Designing a minibinder against ribonuclease T1

The binder covers a patch of ribonuclease T1 from Lasiosphaeriaceae made of loops, short stretches of strand and part of a helix. This surface mixes aromatic and aliphatic side chains with charged ones and exposed backbone. The 90-residue binder meets it with its third and fourth helices.

Target sequence: MQPPTFSLVALGLALAQIATAAPAPAALALSVRTVTNLPPSDQFITCPKYLYSRPQAEKAIQKGIDMAPKAKTKTDYPHKFGNNKKLVFSDKCKGKQLWEYPLLRGSSIYSGTGDPGADRVVFVINSSDPVKKPTSDGIYCGVMSHDGVKTDGDFAICPVKD

Starting binder: MELTPEEYAEELEKMSIEELRQHMFDTAKRVVLENKDDEPKLLEESYYNLKALRFLIRGAKSGERRKGYIEIFDEYIENSNEFLLEAEAQ

Backbone model:
Amino acid sequence: MQPPTFSLVALGLALAQIATAAPAPAALALSVRTVTNLPPSDQFITCPKYLYSRPQAEKAIQKGIDMAPKAKTKTDYPHKFGNNKKLVFSDKCKGKQLWEYPLLRGSSIYSGTGDPGADRVVFVINSSDPVKKPTSDGIYCGVMSHDGVKTDGDFAICPVKD
Amino acid sequence: MELTPEEYAEELEKMSIEELRQHMFDTAKRVVLENKDDEPKLLEESYYNLKALRFLIRGAKSGERRKGYIEIFDEYIENSNEFLLEAEAQ
């Protein structure tokens, strides 16, 4: 008499493996955008008396890229920055379309609505069509502010201090 | 008379991370309250303290200490702005 009952044990083990989960959800990959060219972790930005850290700039750029498909007008954020006054940003951004997004002086990230304040992070969205391809990565270019300028609507560079 | 940022960092290194976090919180508050109406002095004092923290980051003897110093560096920056906003809202 053959002992063919090994099949029942094998079936039981196979059923226990059904709980092996699907691959990691795409949401984890979409929730973390790479921002390159950020200041080193031991440097900071001054606008003029307000300070900004690498994480604050990074998070504002990430938020700006997420908001780009929803920004409909030139008074919405993010929006393209023409740099008509030829402020000097990082060489990594030379010849590329600049974008701007508010940096808030408090601990919060600009939501896309409300008072934008005076300070902006300037960045590149690394996509040919940021509105239709929201998974784009960013390139840090610099920070600028309406504070410390003589002309309303103008910006001055907020320098990085090392 | 005053310590250089590097000499100050040597004294700060003697603290635990928890002690240093509290010390730098108190320092940021004092620097802002004393200098809110003197922007050049505010920046000078802030730069001094952040440069000392940079020496700690660059000289950290372990990855755990380096991570703690970077966190305190970033906290100093955020706290400085919060204290300035609070002082200006008076």

All structures and changes in binding here come from computation, not experiment. Each variant is built on and compared with the template, the best design so far.

1. Q: What happens with L to F at position 43 and L to N at position 50, both in helix 3? A: The pair is predicted to bind far worse. In the template, L43 rests against target P48 and K49, and L50 against target F44. The variant cannot be placed reliably on the target. Extra bulk at 43 or lost hydrophobic contact at 50 could be responsible.

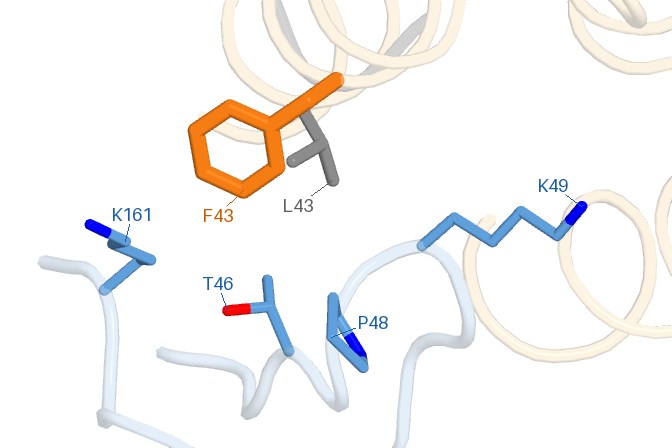
L43F overlaid on the earlier pose near target T46, P48, K49 and K161, with the old side chain gray, the new one orange and target residues blue. In every panel, a dashed line is a polar contact in that particular model; the text goes by what most predictions agree on, which may be fewer bonds.

2. Q: How does N to W at position 81, in helix 4, fare? A: The calculation strongly disfavors it. Binder N81 touches target Y50 and L51 and hydrogen-bonds to the backbone of target L51 and R105. With tryptophan, no dependable binding arrangement emerges. A large ring probably cannot fit this space or reproduce the small amide's bonds.

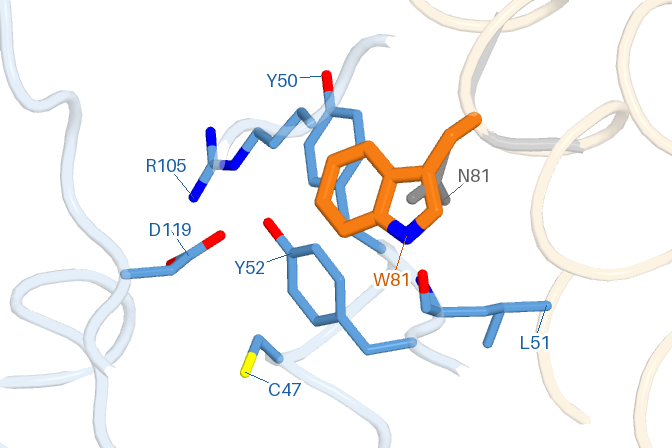
N81W overlaid on the earlier pose, with target residues including Y50, L51 and R105.

3. Q: What does N to Y at position 35, in helix 2, do? A: It is predicted to be neutral. Neither side chain makes lasting contact with the target, so the added ring apparently has nothing to engage. The template stays.

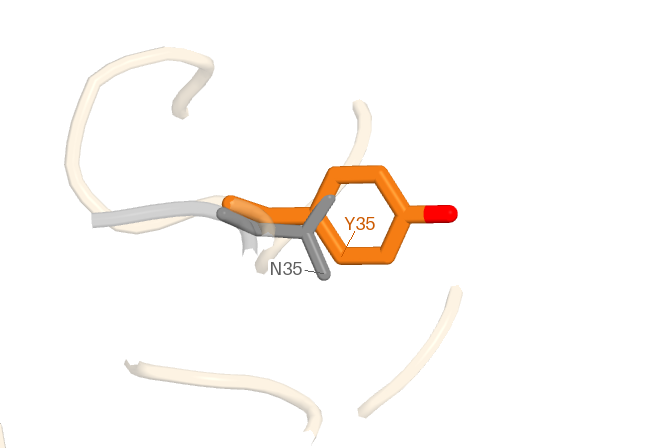
N35Y, with no target residue near enough to draw.

4. Q: What about K to Q at position 41, in helix 3? A: Predicted binding is about the same, and the mutation is not kept. Neither residue consistently reaches the target. Neighboring binder L42 loses its contact with target K49, which suggests that this contact matters little.

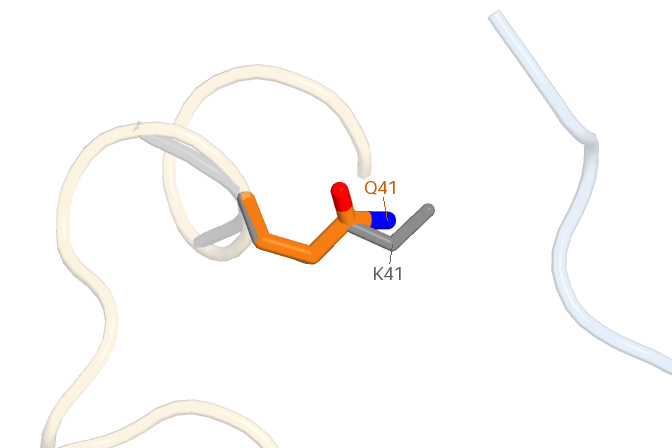
K41Q, with the old binder overlaid on the new pose and no target residue near enough to draw.

5. Q: What follows from E to Y at position 82 and E to S at position 88, both in helix 4? A: The calculation has no real preference, so the template stays. Binder E82 lies against target G106 and hydrogen-bonds to the side chain and backbone of target S107, while Y82 makes no lasting contact. Binder E88 forms a salt bridge with target K49 and a hydrogen bond with target Y50, which S88 only grazes. These polar bonds seem dispensable, perhaps because water competes for the same groups.

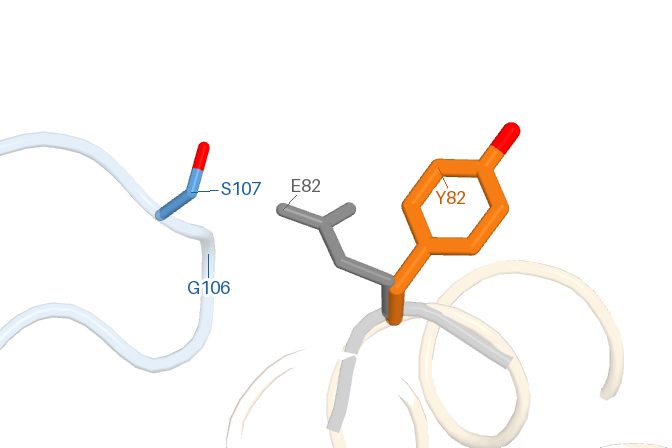
E82Y beside target G106 and S107.

6. Q: How do L to W at position 42, in helix 3, and S to I at position 80, in helix 4, fare? A: The modelled interface deteriorates. Binder L42 touches target K49, whereas W42 meets target L51. Binder S80 grazes that leucine, but I80 has no stable contact. Binder L43 also trades target P48 and K49 for L51, and binder N81 no longer nestles against L51. This rearrangement may outweigh a new hydrogen bond from binder E78 to target S53, though neither mutation can be singled out.

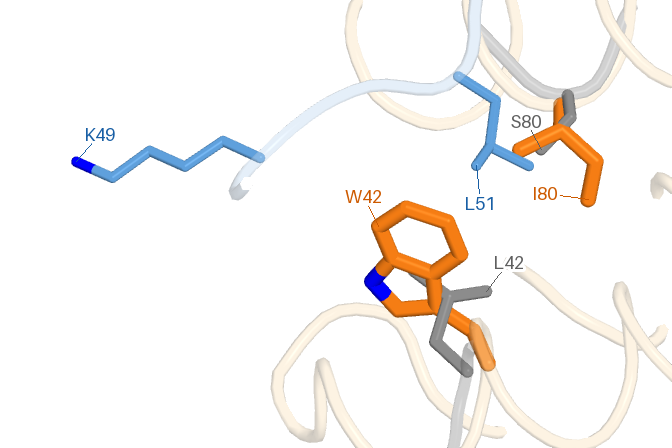
L42W and S80I near target K49 and L51, with the old binder overlaid on the new pose.

7. Q: What happens with N to W at position 81 and E to W at position 88? A: Together they are predicted to diminish binding sharply. Binder N81's bonds to the target backbone and E88's to target K49 and Y50 give way to an uncertain placement. W81 does this alone in variant 2, so little is learned about W88.

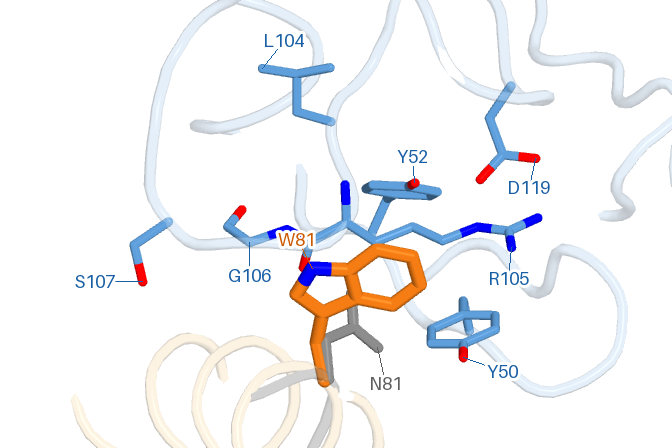
N81W overlaid on the earlier pose, with target residues including Y50, Y52 and R105.

8. Q: What does F to R at position 73, in helix 4, do? A: It is predicted to be strongly deleterious. Binder F73 lies across target D42, Q43 and F44, while arginine offers only a hydrogen bond to the backbone of target S41. Binder E39 gains contact with target P48, but binder L43 loses P48 and K49, and binder R54 loses its bond to the target D162 backbone. A flexible, charged chain seems a poor substitute for a broad nonpolar ring.

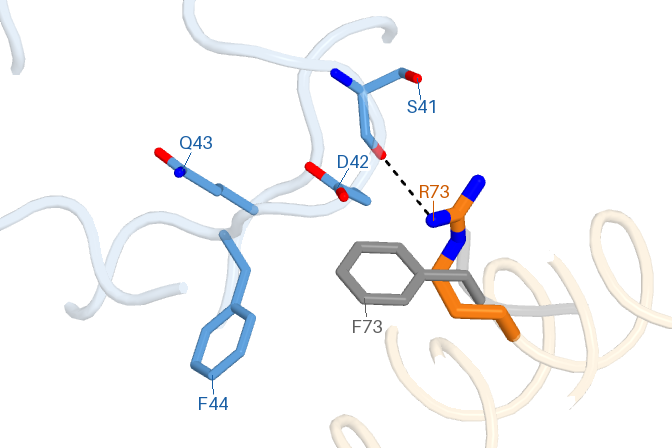
F73R beside target S41, D42, Q43 and F44.

9. Q: What about L to F at position 50 with E to Q at position 88? A: This variant is predicted to bind much worse. The template has L50 against target F44 and E88 paired with target K49, but the variant has no trustworthy placement. Since variant 5 tolerates losing that salt bridge, crowding by binder F50 is the likelier cause, though it is not tested alone.

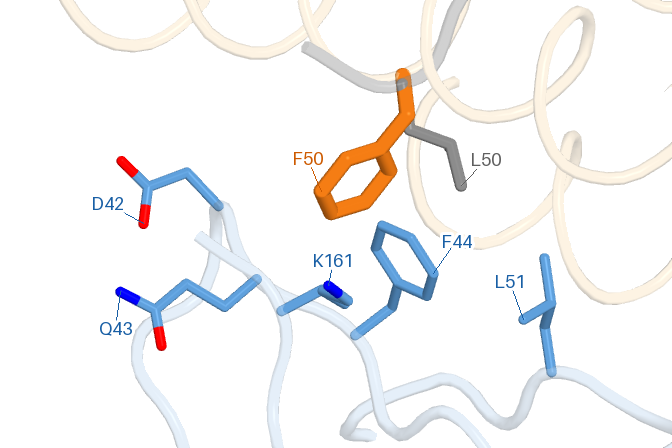
L50F among target D42, Q43, F44, L51 and K161.

10. Q: How does L to Q at position 50 fare by itself? A: It is heavily disfavored by the calculation. Binder L50's contact with target F44 gives way to a complex that cannot be modelled with confidence. Glutamine is close to leucine in size, so the likely problem is a polar amide facing a nonpolar ring.

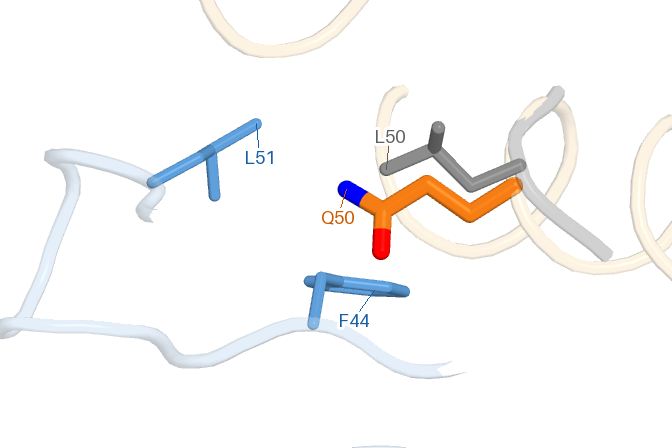
L50Q overlaid on the earlier pose near target F44 and L51.

11. Q: What follows from L to I at position 50 and N to D at position 81? A: The modelled interface deteriorates severely, leaving no reliable arrangement. Isoleucine branches closer to the backbone and may fit target F44 differently from leucine. Aspartate lacks the amide that lets binder N81 donate hydrogen bonds to the target backbone. Either mutation, or both, could account for the loss.

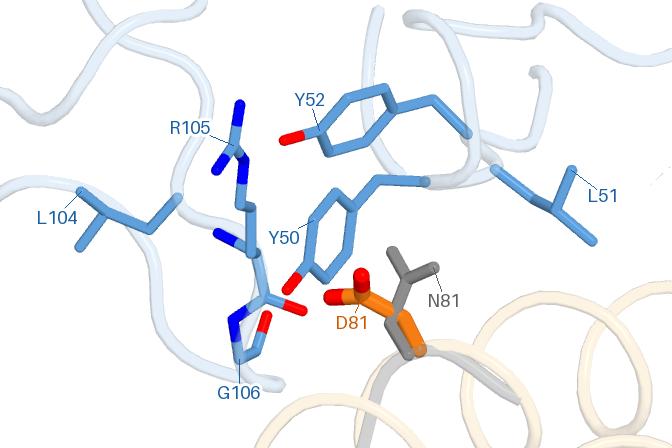
N81D overlaid on the earlier pose, with target residues including Y50, L51 and R105.

12. Q: What does S to K at position 80 do? A: It is predicted to boost binding. Where serine only brushes target L51, lysine lies along it and hydrogen-bonds to the backbone of target K49. A long nonpolar stem ending in a donor plausibly serves both needs. The gain comes although binder L42 loses contact with target K49, and binder N81 no longer nestles against L51. This variant becomes the template.

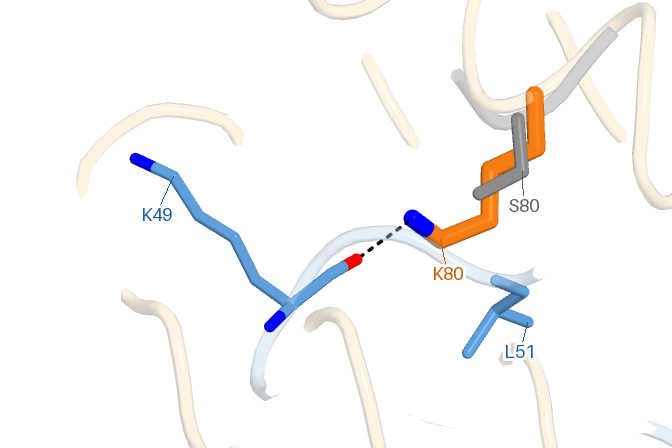
S80K beside target K49 and L51.

13. Q: What happens with E to D at both positions 78 and 88, in helix 4? A: The pair is predicted to bind far worse. Binder E78 touches target Q56, and D78 hydrogen-bonds to it. Binder D88 keeps the salt bridge to target K49 and the hydrogen bond to target Y50. The contacts do not explain the drop. Aspartate is less favorable in helices than glutamate, which might contribute.

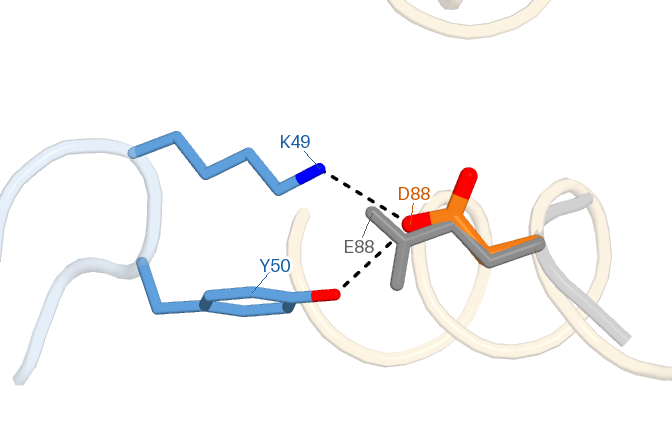
E88D beside target K49 and Y50.

14. Q: How does L to W at position 84, in helix 4, fare? A: It is predicted to be deleterious. Binder L84 fits against target K49 and Y50, but tryptophan only skims them and the binder shifts. Binder E39, L43 and K80 all lose their contacts with target K49, while binder E78 gains a hydrogen bond to target S53. The ring is probably too bulky for this spot.

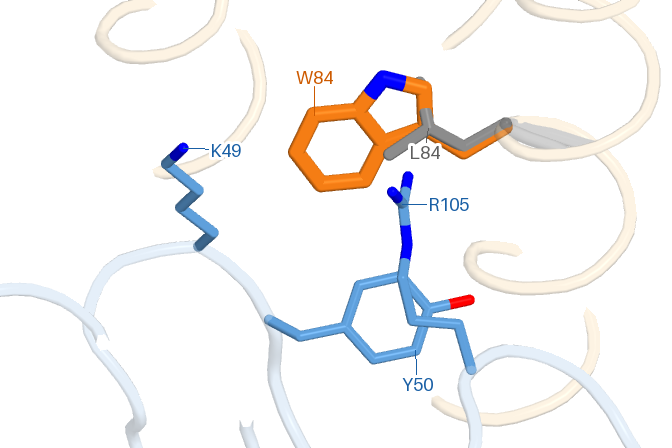
L84W near target K49, Y50 and R105, with the old binder overlaid on the new pose.

15. Q: What about N to D at position 49, in helix 3? A: Predicted binding is essentially unchanged, and the template stays. Neither residue has a persistent partner on the target, which probably explains why the added charge is tolerated.

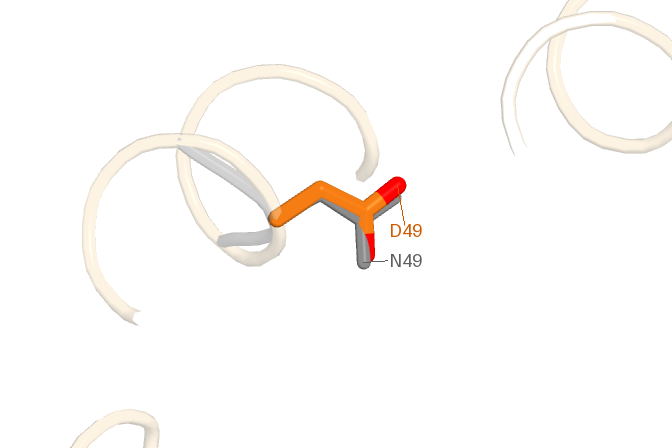
N49D, with the old binder overlaid on the new pose and no target residue near enough to draw.

16. Q: What does F to T at position 73 do? A: The calculation strongly disfavors it. Threonine still touches target F44 but no longer covers target D42 and Q43. Binder Y47 loses target F44, and binder L43 and K80 lose target K49, although binder E78 gains contact with target S53. As with arginine, removing the ring seems to unsettle distant parts of the interface.

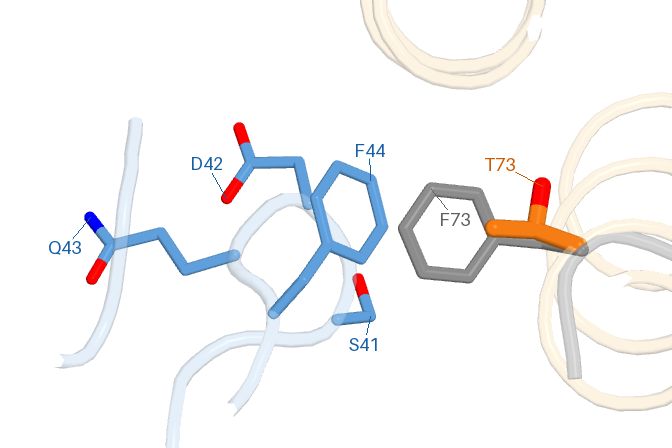
F73T beside target S41, D42, Q43 and F44.

17. Q: What follows from Y to F at position 47, in helix 3, and K to R at position 80? A: The pair is predicted to be beneficial, and both mutations are kept. Binder F47 touches target F44 and K161, as tyrosine does. Binder R80 retains lysine's contact with target L51 and its bond to the target K49 backbone. With the same partners before and after, the contacts do not explain the gain, and neither mutation can take the credit alone.

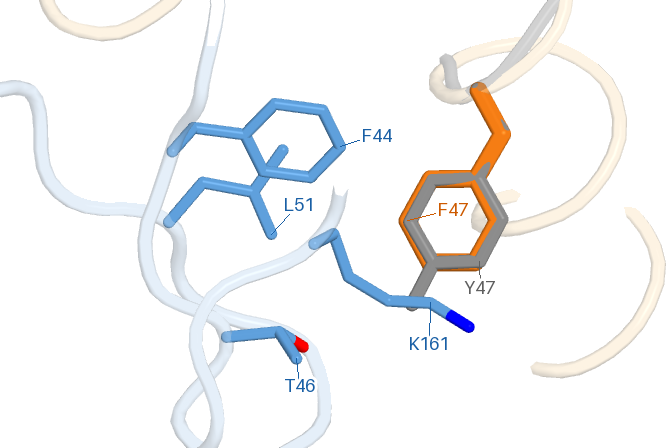
Y47F among target F44, T46, L51 and K161.

The best design overall is variant 17, which differs from the start by Y to F at position 47 and S to R at position 80. It is predicted to bind far better than the starting binder, and its interface is modelled with confidence.

Final binder: MELTPEEYAEELEKMSIEELRQHMFDTAKRVVLENKDDEPKLLEESFYNLKALRFLIRGAKSGERRKGYIEIFDEYIENRNEFLLEAEAQ

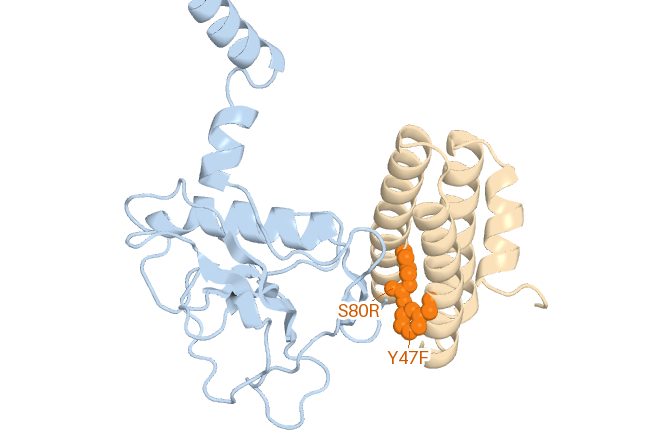
The final complex, with the target pale blue, the binder pale orange and side chains that differ from the start as orange spheres.

What does this target want from a binder? The predictions favor nonpolar cover for target F44: leucine at binder position 50, phenylalanine at 73 and an aromatic ring at 47. Binder I77 completes this cluster, though it is not varied. Along target K49 to L51, they favor a long hydrogen-bond donor at 80, lysine or arginine, with asparagine at 81 to bond to the backbone and leucine at 84. Binder R54 and R58 engage target D42, but their importance is untested.

The predictions disfavor glutamine at binder position 50, arginine or threonine at 73, and tryptophan at 81 or 84. Shortening the glutamates at 78 and 88 together is also disfavored, even though the polar bonds at 82 and 88 appear expendable. The mutations tried at 35, 41 and 49, which lack lasting target contacts, offer no predicted gain.